# Reading a nanobody interface on a beta-propeller, one mutation at a time

The target is the neurobeachin beta-propeller domain-containing protein from Petrosaviidae.

Target sequence: MQSDYNRKDHVIIGTPFHILCGHDDVITCLFISRELDIVISGSNDATCVFHTLREGRYVRSIQHPSGCPISKLVASQHGRMVIYADNDLSLHMYSINGKYIASSESNGRLNFIELSSSGDFLVCAGDHGQIVLRSMHSLDVLQRFKESITFSSAGESSTKCKVIAYSCSIVSLKILSYVQLPEIH

Starting nanobody, with both chains numbered sequentially: QVQLVESGGSLVQPGGSLRLSCAASGRTDRVIAYGWFRQAPGKEREFVAAIIVHNDDTNYADSAKGRFTLSRDNTKNTVYLQMNSLKPDDTAVYYCAAAREVKIEWLAERFDYWGQGTQVTVSS

This is the structural model for those sequences.
Amino acid sequence: MQSDYNRKDHVIIGTPFHILCGHDDVITCLFISRELDIVISGSNDATCVFHTLREGRYVRSIQHPSGCPISKLVASQHGRMVIYADNDLSLHMYSINGKYIASSESNGRLNFIELSSSGDFLVCAGDHGQIVLRSMHSLDVLQRFKESITFSSAGESSTKCKVIAYSCSIVSLKILSYVQLPEIH
Amino acid sequence: QVQLVESGGSLVQPGGSLRLSCAASGRTDRVIAYGWFRQAPGKEREFVAAIIVHNDDTNYADSAKGRFTLSRDNTKNTVYLQMNSLKPDDTAVYYCAAAREVKIEWLAERFDYWGQGTQVTVSS
């Protein structure tokens, strides 16, 4: 795997099987599942659009409840998805069939939302440096981790929560590991 | 910051019909759902019906299904509960409520704003 070349991203785009259309503005987020045979795209046009993966056929679209540009999207293999928009500071949960299930205020701007490996938990991190663990069943907050807890590199001091880095890829990986092993501290 | 004013409660005979109204004012832009709850004397508030603002999806308690219809005038910030085939058991104070979040269960504690209530009395 060649990493850290910006040109590496361009090698993926060869001859497309399908060209998926349906958005009037920048596509900001994407979800792909082979098991569900689905592609979900979120956009600044305030919509999520669903296509089949294998045939590239349009399935449906969802309008953001408040008409806000969609900035983040996650979906689980259990058939639930969550969208987030900076402009309304809220999480909205749908089934992949387009049924509206739940919503929750995010309590501030989120920089990251990620699923645990099981798909049962949603991890949210944002401007105040808090990490919030939520149920993917209900969107209820299960636990909050405060940024003010500094992880000691001395190896002896704190057994508390690890201070989470601000990089999306780094935070994503570390948070998912902690969610699967909640007693790491 | 959201004010809810119910109206339309009255005395009706069994089998009769009544339409309740709930006018919402104030900062309603963050409201995701409106609901109706009712409370009979000596009982806890119970869920009757709810409507999700952005898609008008409705949810009814078992006691209301088939008899009550919840609707919304999207231009007036007003929610209506049409109650048909009223029974003495429907006698209660009916409360309008509004929520900034939607959860799987329609519980009173999940609603952020409440009206003062309107009395519905069904007597033979």

Every structure here, and every gain or loss in binding, was computed, not measured.

## The D88 contact and the start of CDR3

The first design carried R30G/I52Y/E101F. In the starting nanobody, R30 in CDR1 hydrogen-bonded through its side chain to the backbone of the target's D88 and packed against that residue. I52 in CDR2 packed on the target's Y100. E101 in CDR3 hydrogen-bonded to the target's S104 and to the backbone of its E105, despite the like charge of E105. Predicted binding was greatly reduced, and the starting nanobody remained the current lead. The model gave no trustworthy placement for the new side chains. One likely factor is that glycine and phenylalanine cannot replace the side-chain hydrogen bonds of R30 and E101.

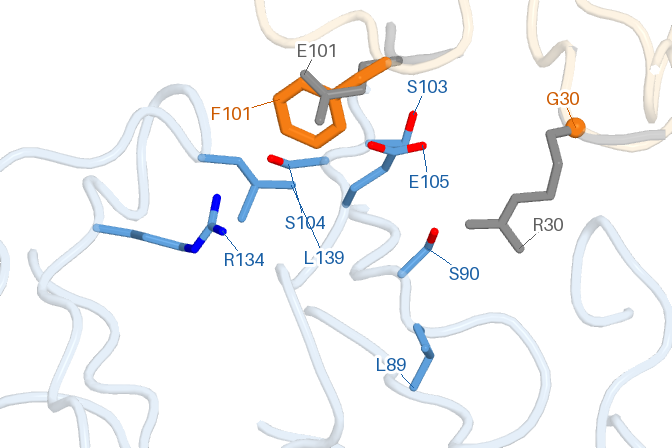
R30G and E101F laid onto the earlier design's pose, near the target's S90, S104 and E105; old side chains are gray, new ones orange and target residues blue. Each close-up shows one of several predicted models, with close polar atoms joined by dashes; only those that persist from model to model count as bonds in the text.

The next design tested I32L/V102S/K103Q on the same lead. I32 in CDR1 made only marginal contact with the target's H92, Y100 and S103. V102 packed on the target's Y100 and A102, while its backbone hydrogen-bonded to S103. K103 formed a salt bridge with the target's D140, with the like charge of R134 nearby. This was a far poorer predicted binder, so the lead stood. No reliable new contacts could be read. Glutamine has no charge to pair with D140, and serine is a poorer greasy partner for Y100; either may have contributed.

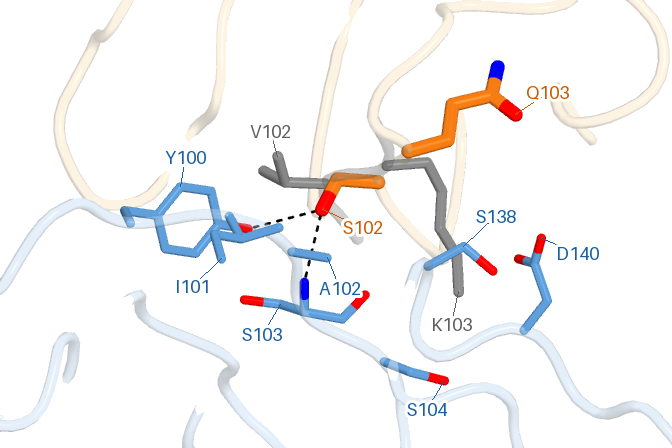
V102S and K103Q beside the target's Y100, A102, S103 and D140.

R100T/E101A changed two neighbors in CDR3. R100 packed on the target's E105 and formed a salt bridge with it, while E101 made the hydrogen bonds to S104 and the E105 backbone. The pair was expected to reduce affinity severely, and neither mutation was kept. The interface could not be modelled with confidence. Both replacements are uncharged, and alanine's side chain cannot hydrogen-bond, so the loss of polar contacts is a plausible cause.

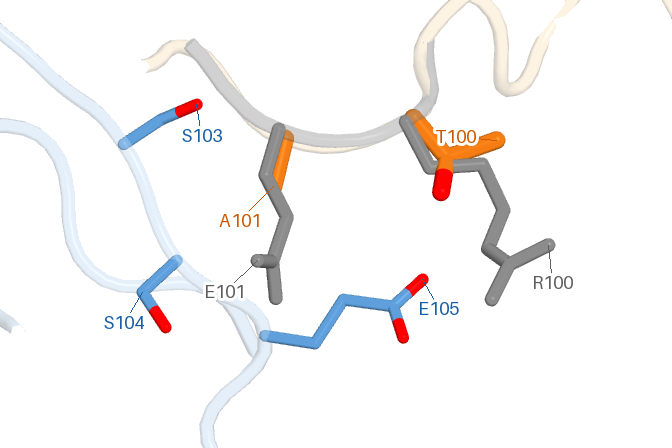
R100T and E101A laid onto the earlier design's pose, near the target's S103, S104 and E105.

## CDR1 and CDR2 around Y100

I32G/H54F paired a CDR1 mutation with one in CDR2. I32 sat at the margin of H92, Y100 and S103 on the target; H54 packed on the target's P65 and Y100. Predicted binding fell steeply, leaving the lead unchanged. The contacts of G32 and F54 remained unresolved. Phenylalanine is aromatic like histidine, so lost aromaticity cannot explain the result. Glycine's lack of a side chain may have mattered, but the two effects cannot be separated.

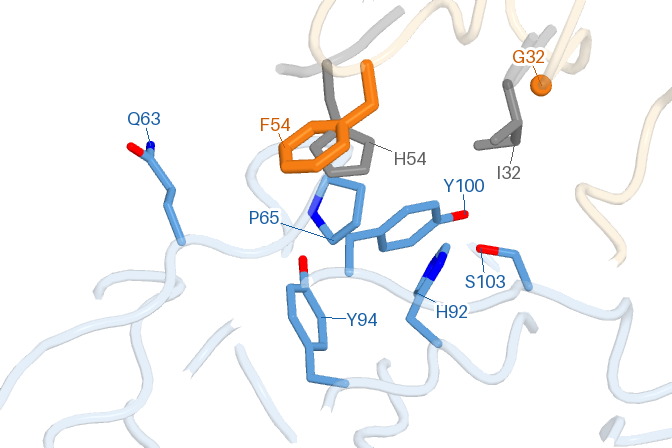
I32G and H54F beside the target's P65, H92, Y100 and S103.

I32L/I52L then made two conservative swaps. I32 had its marginal contacts, and I52 packed on the target's Y100. Even so, this design was a much poorer predicted binder and was set aside. Its pose was too uncertain to yield contacts. Leucine is as greasy as isoleucine but differently branched, so side-chain shape may matter here; the known contacts do not settle it.

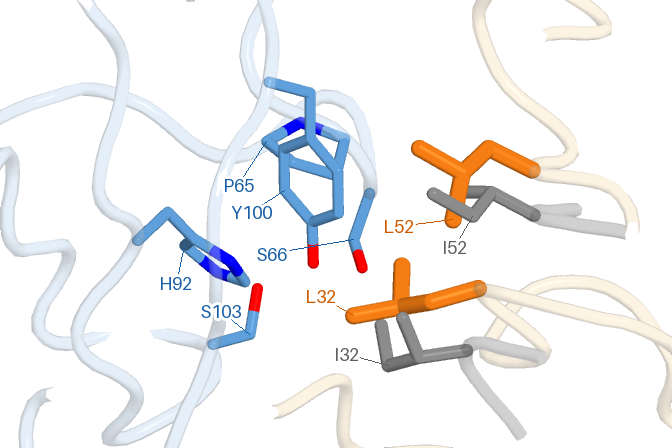
I32L and I52L beside the target's H92, Y100 and S103.

## CDR3 across E105, H137 and D140

R100I/K103F/R110N altered three basic residues. R100 paired with the target's E105, while K103 and R110 both formed salt bridges with its D140. Affinity was expected to drop sharply, and the starting nanobody still led. No dependable contacts emerged for the replacements. All three are uncharged, so the probable cost is the loss of charge pairing with two acidic target residues.

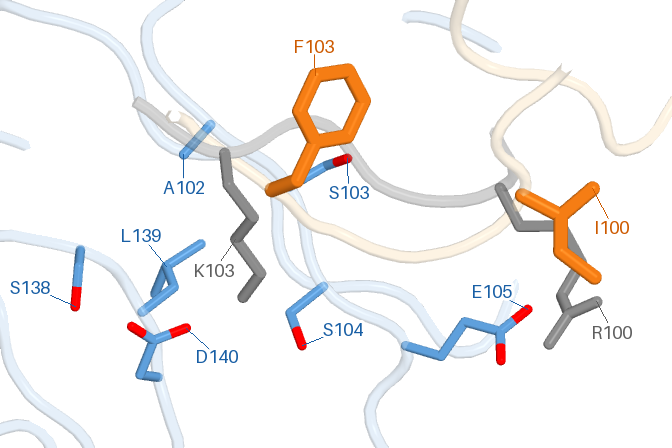
R100I and K103F laid onto the earlier design's pose, near the target's E105, S138 and D140.

I104L/A108P/D112N came next. I104 packed on the target's H137 and S138, while A108 and D112 had no steady target contact. Predicted binding was plainly improved, and all three mutations were carried into a new current lead. L104 still packed on H137 and S138, and P108 and N112 still lacked steady contacts. The listed contacts therefore do not explain the gain, and it cannot be assigned to any one mutation.

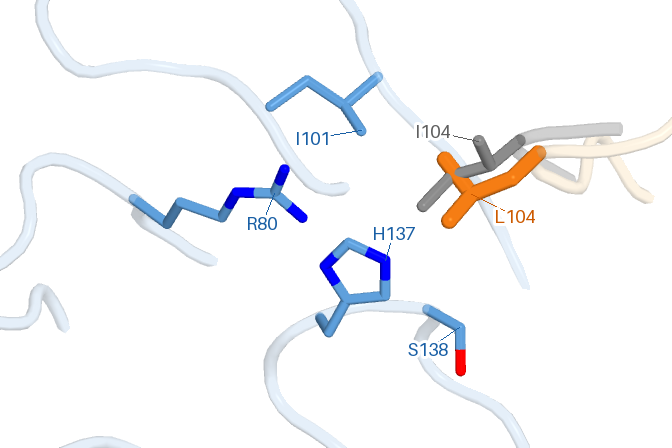
I104L beside the target's H137 and S138.

On that lead, H54V/R100L/K103L was tested. H54 packed on the target's P65 and Y100, R100 paired with its E105, and K103 with its D140. The result was a far poorer predicted binder, and none of the three was retained. The model could not place the new side chains convincingly. Leucine cannot form a salt bridge, so two charge pairs would be lost, although H54V may also have contributed.

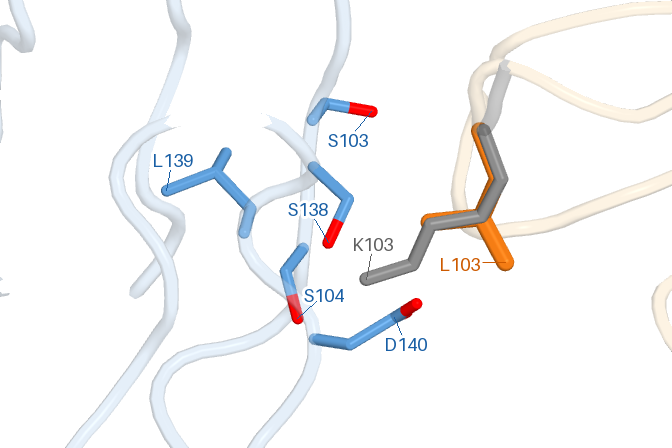
K103L laid onto the earlier design's pose, near the target's S138 and D140.

## V102, residue 104 and their neighbors

V102A/L104H changed two packing residues. V102 covered the target's Y100 and A102 while its backbone bonded to S103; L104, inherited from the current lead, packed on H137 and S138. Predicted binding was heavily reduced, so V102 and L104 stayed. No settled contacts were available for A102 or H104 in the binder. Alanine offers less greasy surface than valine, and histidine is more polar than leucine, so weaker packing is a reasonable inference.

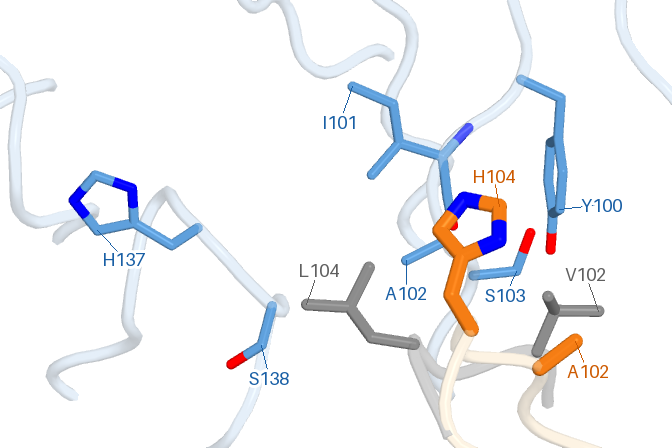
V102A and L104H beside the target's Y100, A102, H137 and S138.

R30W/R100G/L104Y spread its mutations across CDR1 and CDR3. R30 hydrogen-bonded to the backbone of the target's D88, R100 formed the salt bridge with E105, and L104 packed on H137 and S138. Affinity was expected to be much lower, and the lead held. The new contacts could not be assigned. Glycine removes the charge that met E105, which may account for part of the loss; the roles of W30 and Y104 remain unclear.

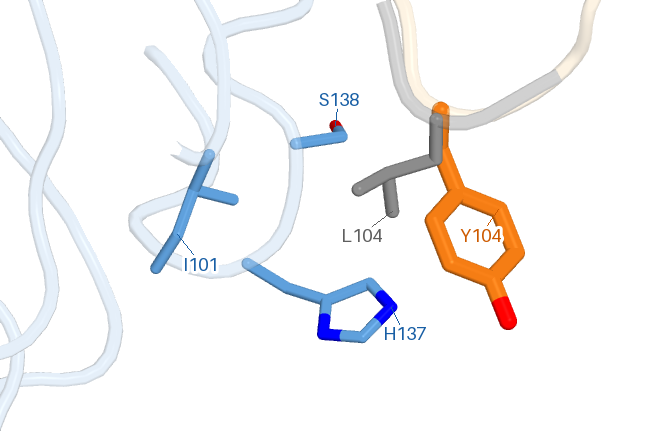
L104Y laid onto the earlier design's pose, near the target's H137 and S138.

## The charged residues of CDR3

I52V/R100T/E101R combined a small CDR2 change with two in CDR3. I52 packed on the target's Y100, R100 paired with its E105, and E101 hydrogen-bonded to S104 and the E105 backbone. This design, too, was a far poorer predicted binder, and the lead was unchanged. Its interface stayed ill-defined. R101 would place a positive charge near E105, but that did not rescue the design, perhaps because E101's hydrogen bonds were lost.

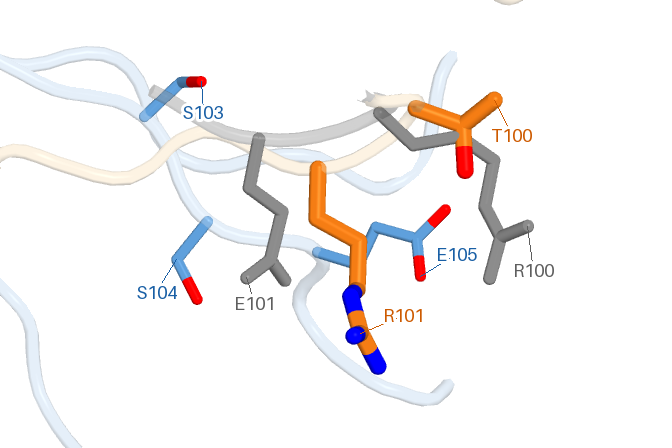
R100T and E101R laid onto the earlier design's pose, near the target's S104 and E105.

N55G/E101V/K103H followed. N55 in CDR2 lay only at the edge of the target's Y100, E101 held S104 and the E105 backbone, and K103 paired with D140. Predicted binding dropped markedly, and no mutation was kept. The replacements had no well-supported contacts. Valine's side chain cannot hydrogen-bond, and histidine carries a positive charge less reliably than lysine, so weaker polar contacts are a likely factor.

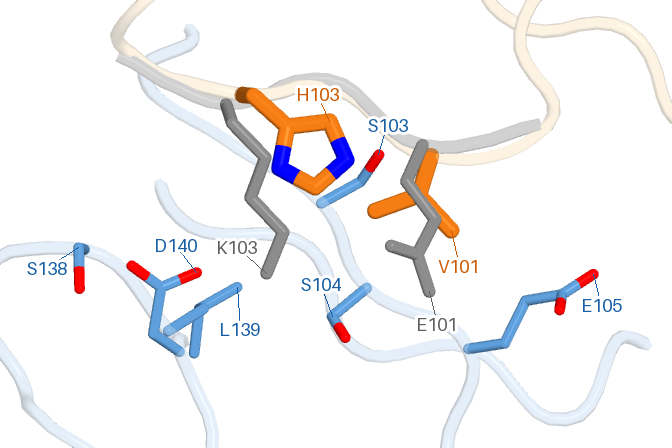
E101V and K103H laid onto the earlier design's pose, near the target's S104, E105 and D140.

R100H/E101S/R110E kept some polar character at every site. R100 paired with the target's E105, E101 hydrogen-bonded to S104 and the E105 backbone, and R110 paired with D140. Affinity was nevertheless expected to fall greatly, and the design was dropped. No firm contacts could be described. R110E reverses the charge facing D140, so repulsion there is a plausible contributor.

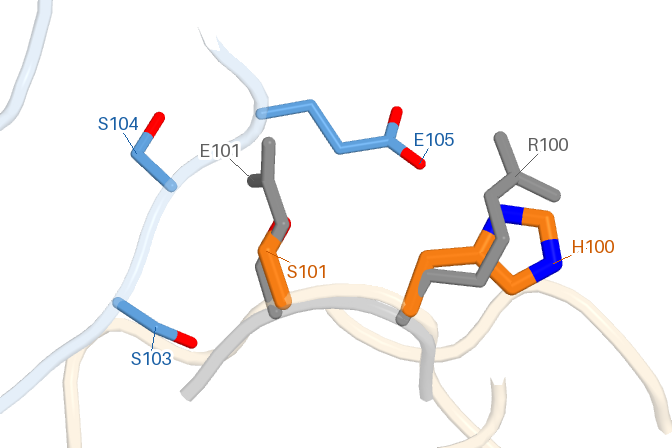
R100H and E101S laid onto the earlier design's pose, near the target's S104 and E105.

## V102 between Y100 and S103

R100Y/V102M enlarged the greasy side chain at 102. R100 had its salt bridge with the target's E105; V102 packed on Y100 and A102, with backbone bonds to S103. The pair was a much poorer predicted binder, and the lead remained in place. The modelled pose was again unreliable. Tyrosine lacks arginine's positive charge, while methionine may be too long for the space valine fills.

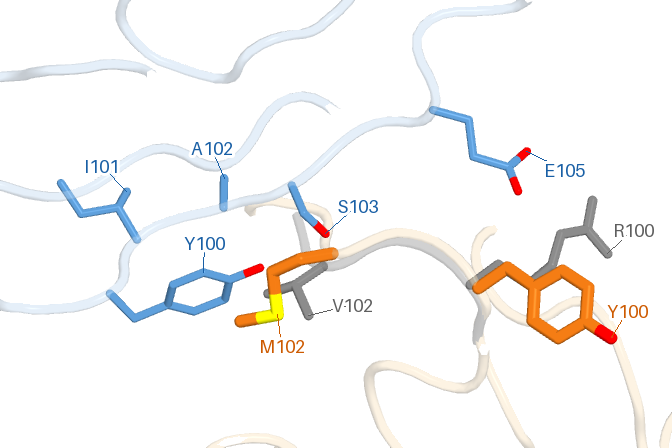
R100Y and V102M laid onto the earlier design's pose, near the target's Y100, A102, S103 and E105.

V102A/K103D/L104V altered three consecutive residues. V102 packed on the target's Y100 and A102, K103 paired with its D140, and L104 packed on H137 and S138. Predicted binding was strongly reduced, and all three lead residues were retained. Contacts for the new trio could not be determined. The clearest concern is K103D, which sets a negative charge against D140, though the two smaller greasy side chains may also have weakened packing.

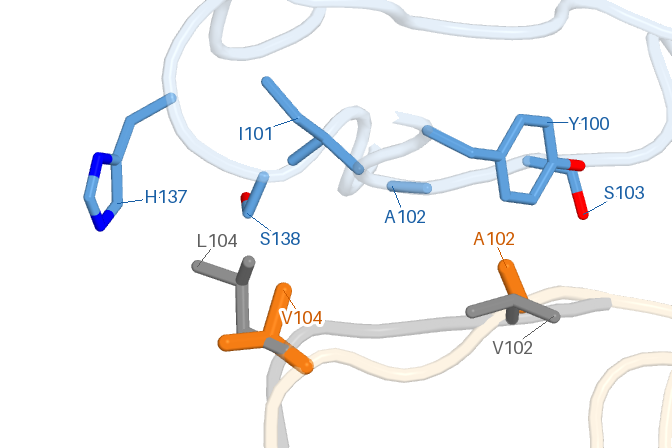
V102A and L104V laid onto the earlier design's pose, near the target's Y100, A102, H137 and S138.

## CDR1 beside H92, CDR3 beside H137

I32R/L104P paired a charged residue in CDR1 with proline in CDR3. I32 had only marginal contact with the target's H92, Y100 and S103, while L104 packed on H137 and S138. Predicted binding was greatly improved, and both mutations joined the lead. R32 formed a salt bridge with the target's D88, hydrogen-bonded to S66 and S90, and packed on H92. P104 kept the packing on H137 and S138. Elsewhere, K103's side chain gained hydrogen bonds to the backbones of S103 and S138, and the binder's E105 gained one to H137. E101 no longer packed on the target's E105, and K103 moved away from R134. The new charge pair with D88 probably helped, but the shares of I32R and L104P were not isolated.

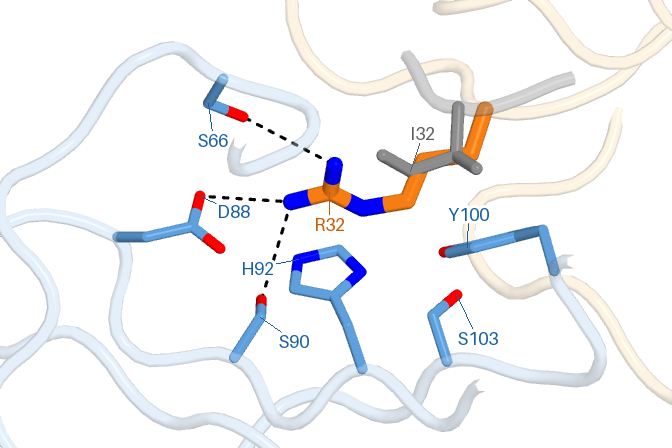
I32R beside the target's S66, D88, S90 and H92.

This last lead was the best design overall, with far better predicted binding than the starting nanobody. It carries I32R, I104P, A108P and D112N.

Final design: QVQLVESGGSLVQPGGSLRLSCAASGRTDRVRAYGWFRQAPGKEREFVAAIIVHNDDTNYADSAKGRFTLSRDNTKNTVYLQMNSLKPDDTAVYYCAAAREVKPEWLPERFNYWGQGTQVTVSS

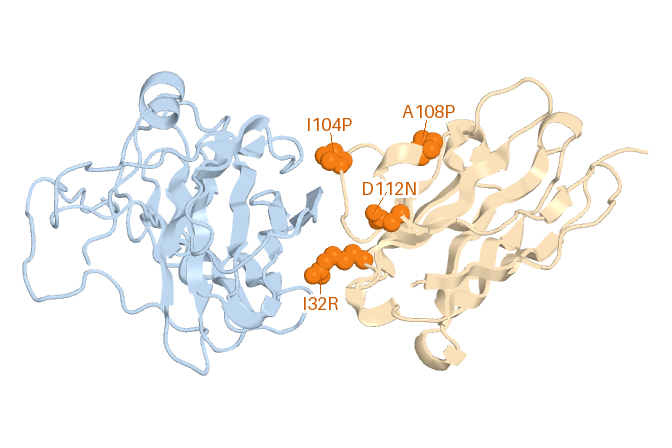
The whole final complex, with the target pale blue, the binder pale orange and the changed side chains as orange spheres.

## What this target wants from a binder

The predictions favor a basic side chain wherever the binder meets an acidic target residue: R32 at D88, R100 at E105, and K103 and R110 at D140. Neutral or acidic replacements at 100, 103 and 110 always accompanied large predicted losses, as did histidine at 100 and 103. Because other mutations were always present, no single residue's cost is known.

E101 is favored for its hydrogen bonds to S104 and the E105 backbone, even beside a like charge; every replacement there appeared in a losing combination. V102 suits a medium-sized greasy position over Y100 and A102, since smaller, polar and longer alternatives all came with losses. I52 and H54 are best left alone around Y100 and P65, as even similar side chains fared poorly in combination.

At position 104, compact, greasy leucine or proline packed on H137 and S138 in the improved designs, whereas histidine, tyrosine and valine appeared only in poorer ones. P108 and N112 are worth keeping, though their contacts do not say why.

The main things to avoid are removing charge opposite D88, E105 or D140, placing an acid against D140, and disturbing several contact residues at once.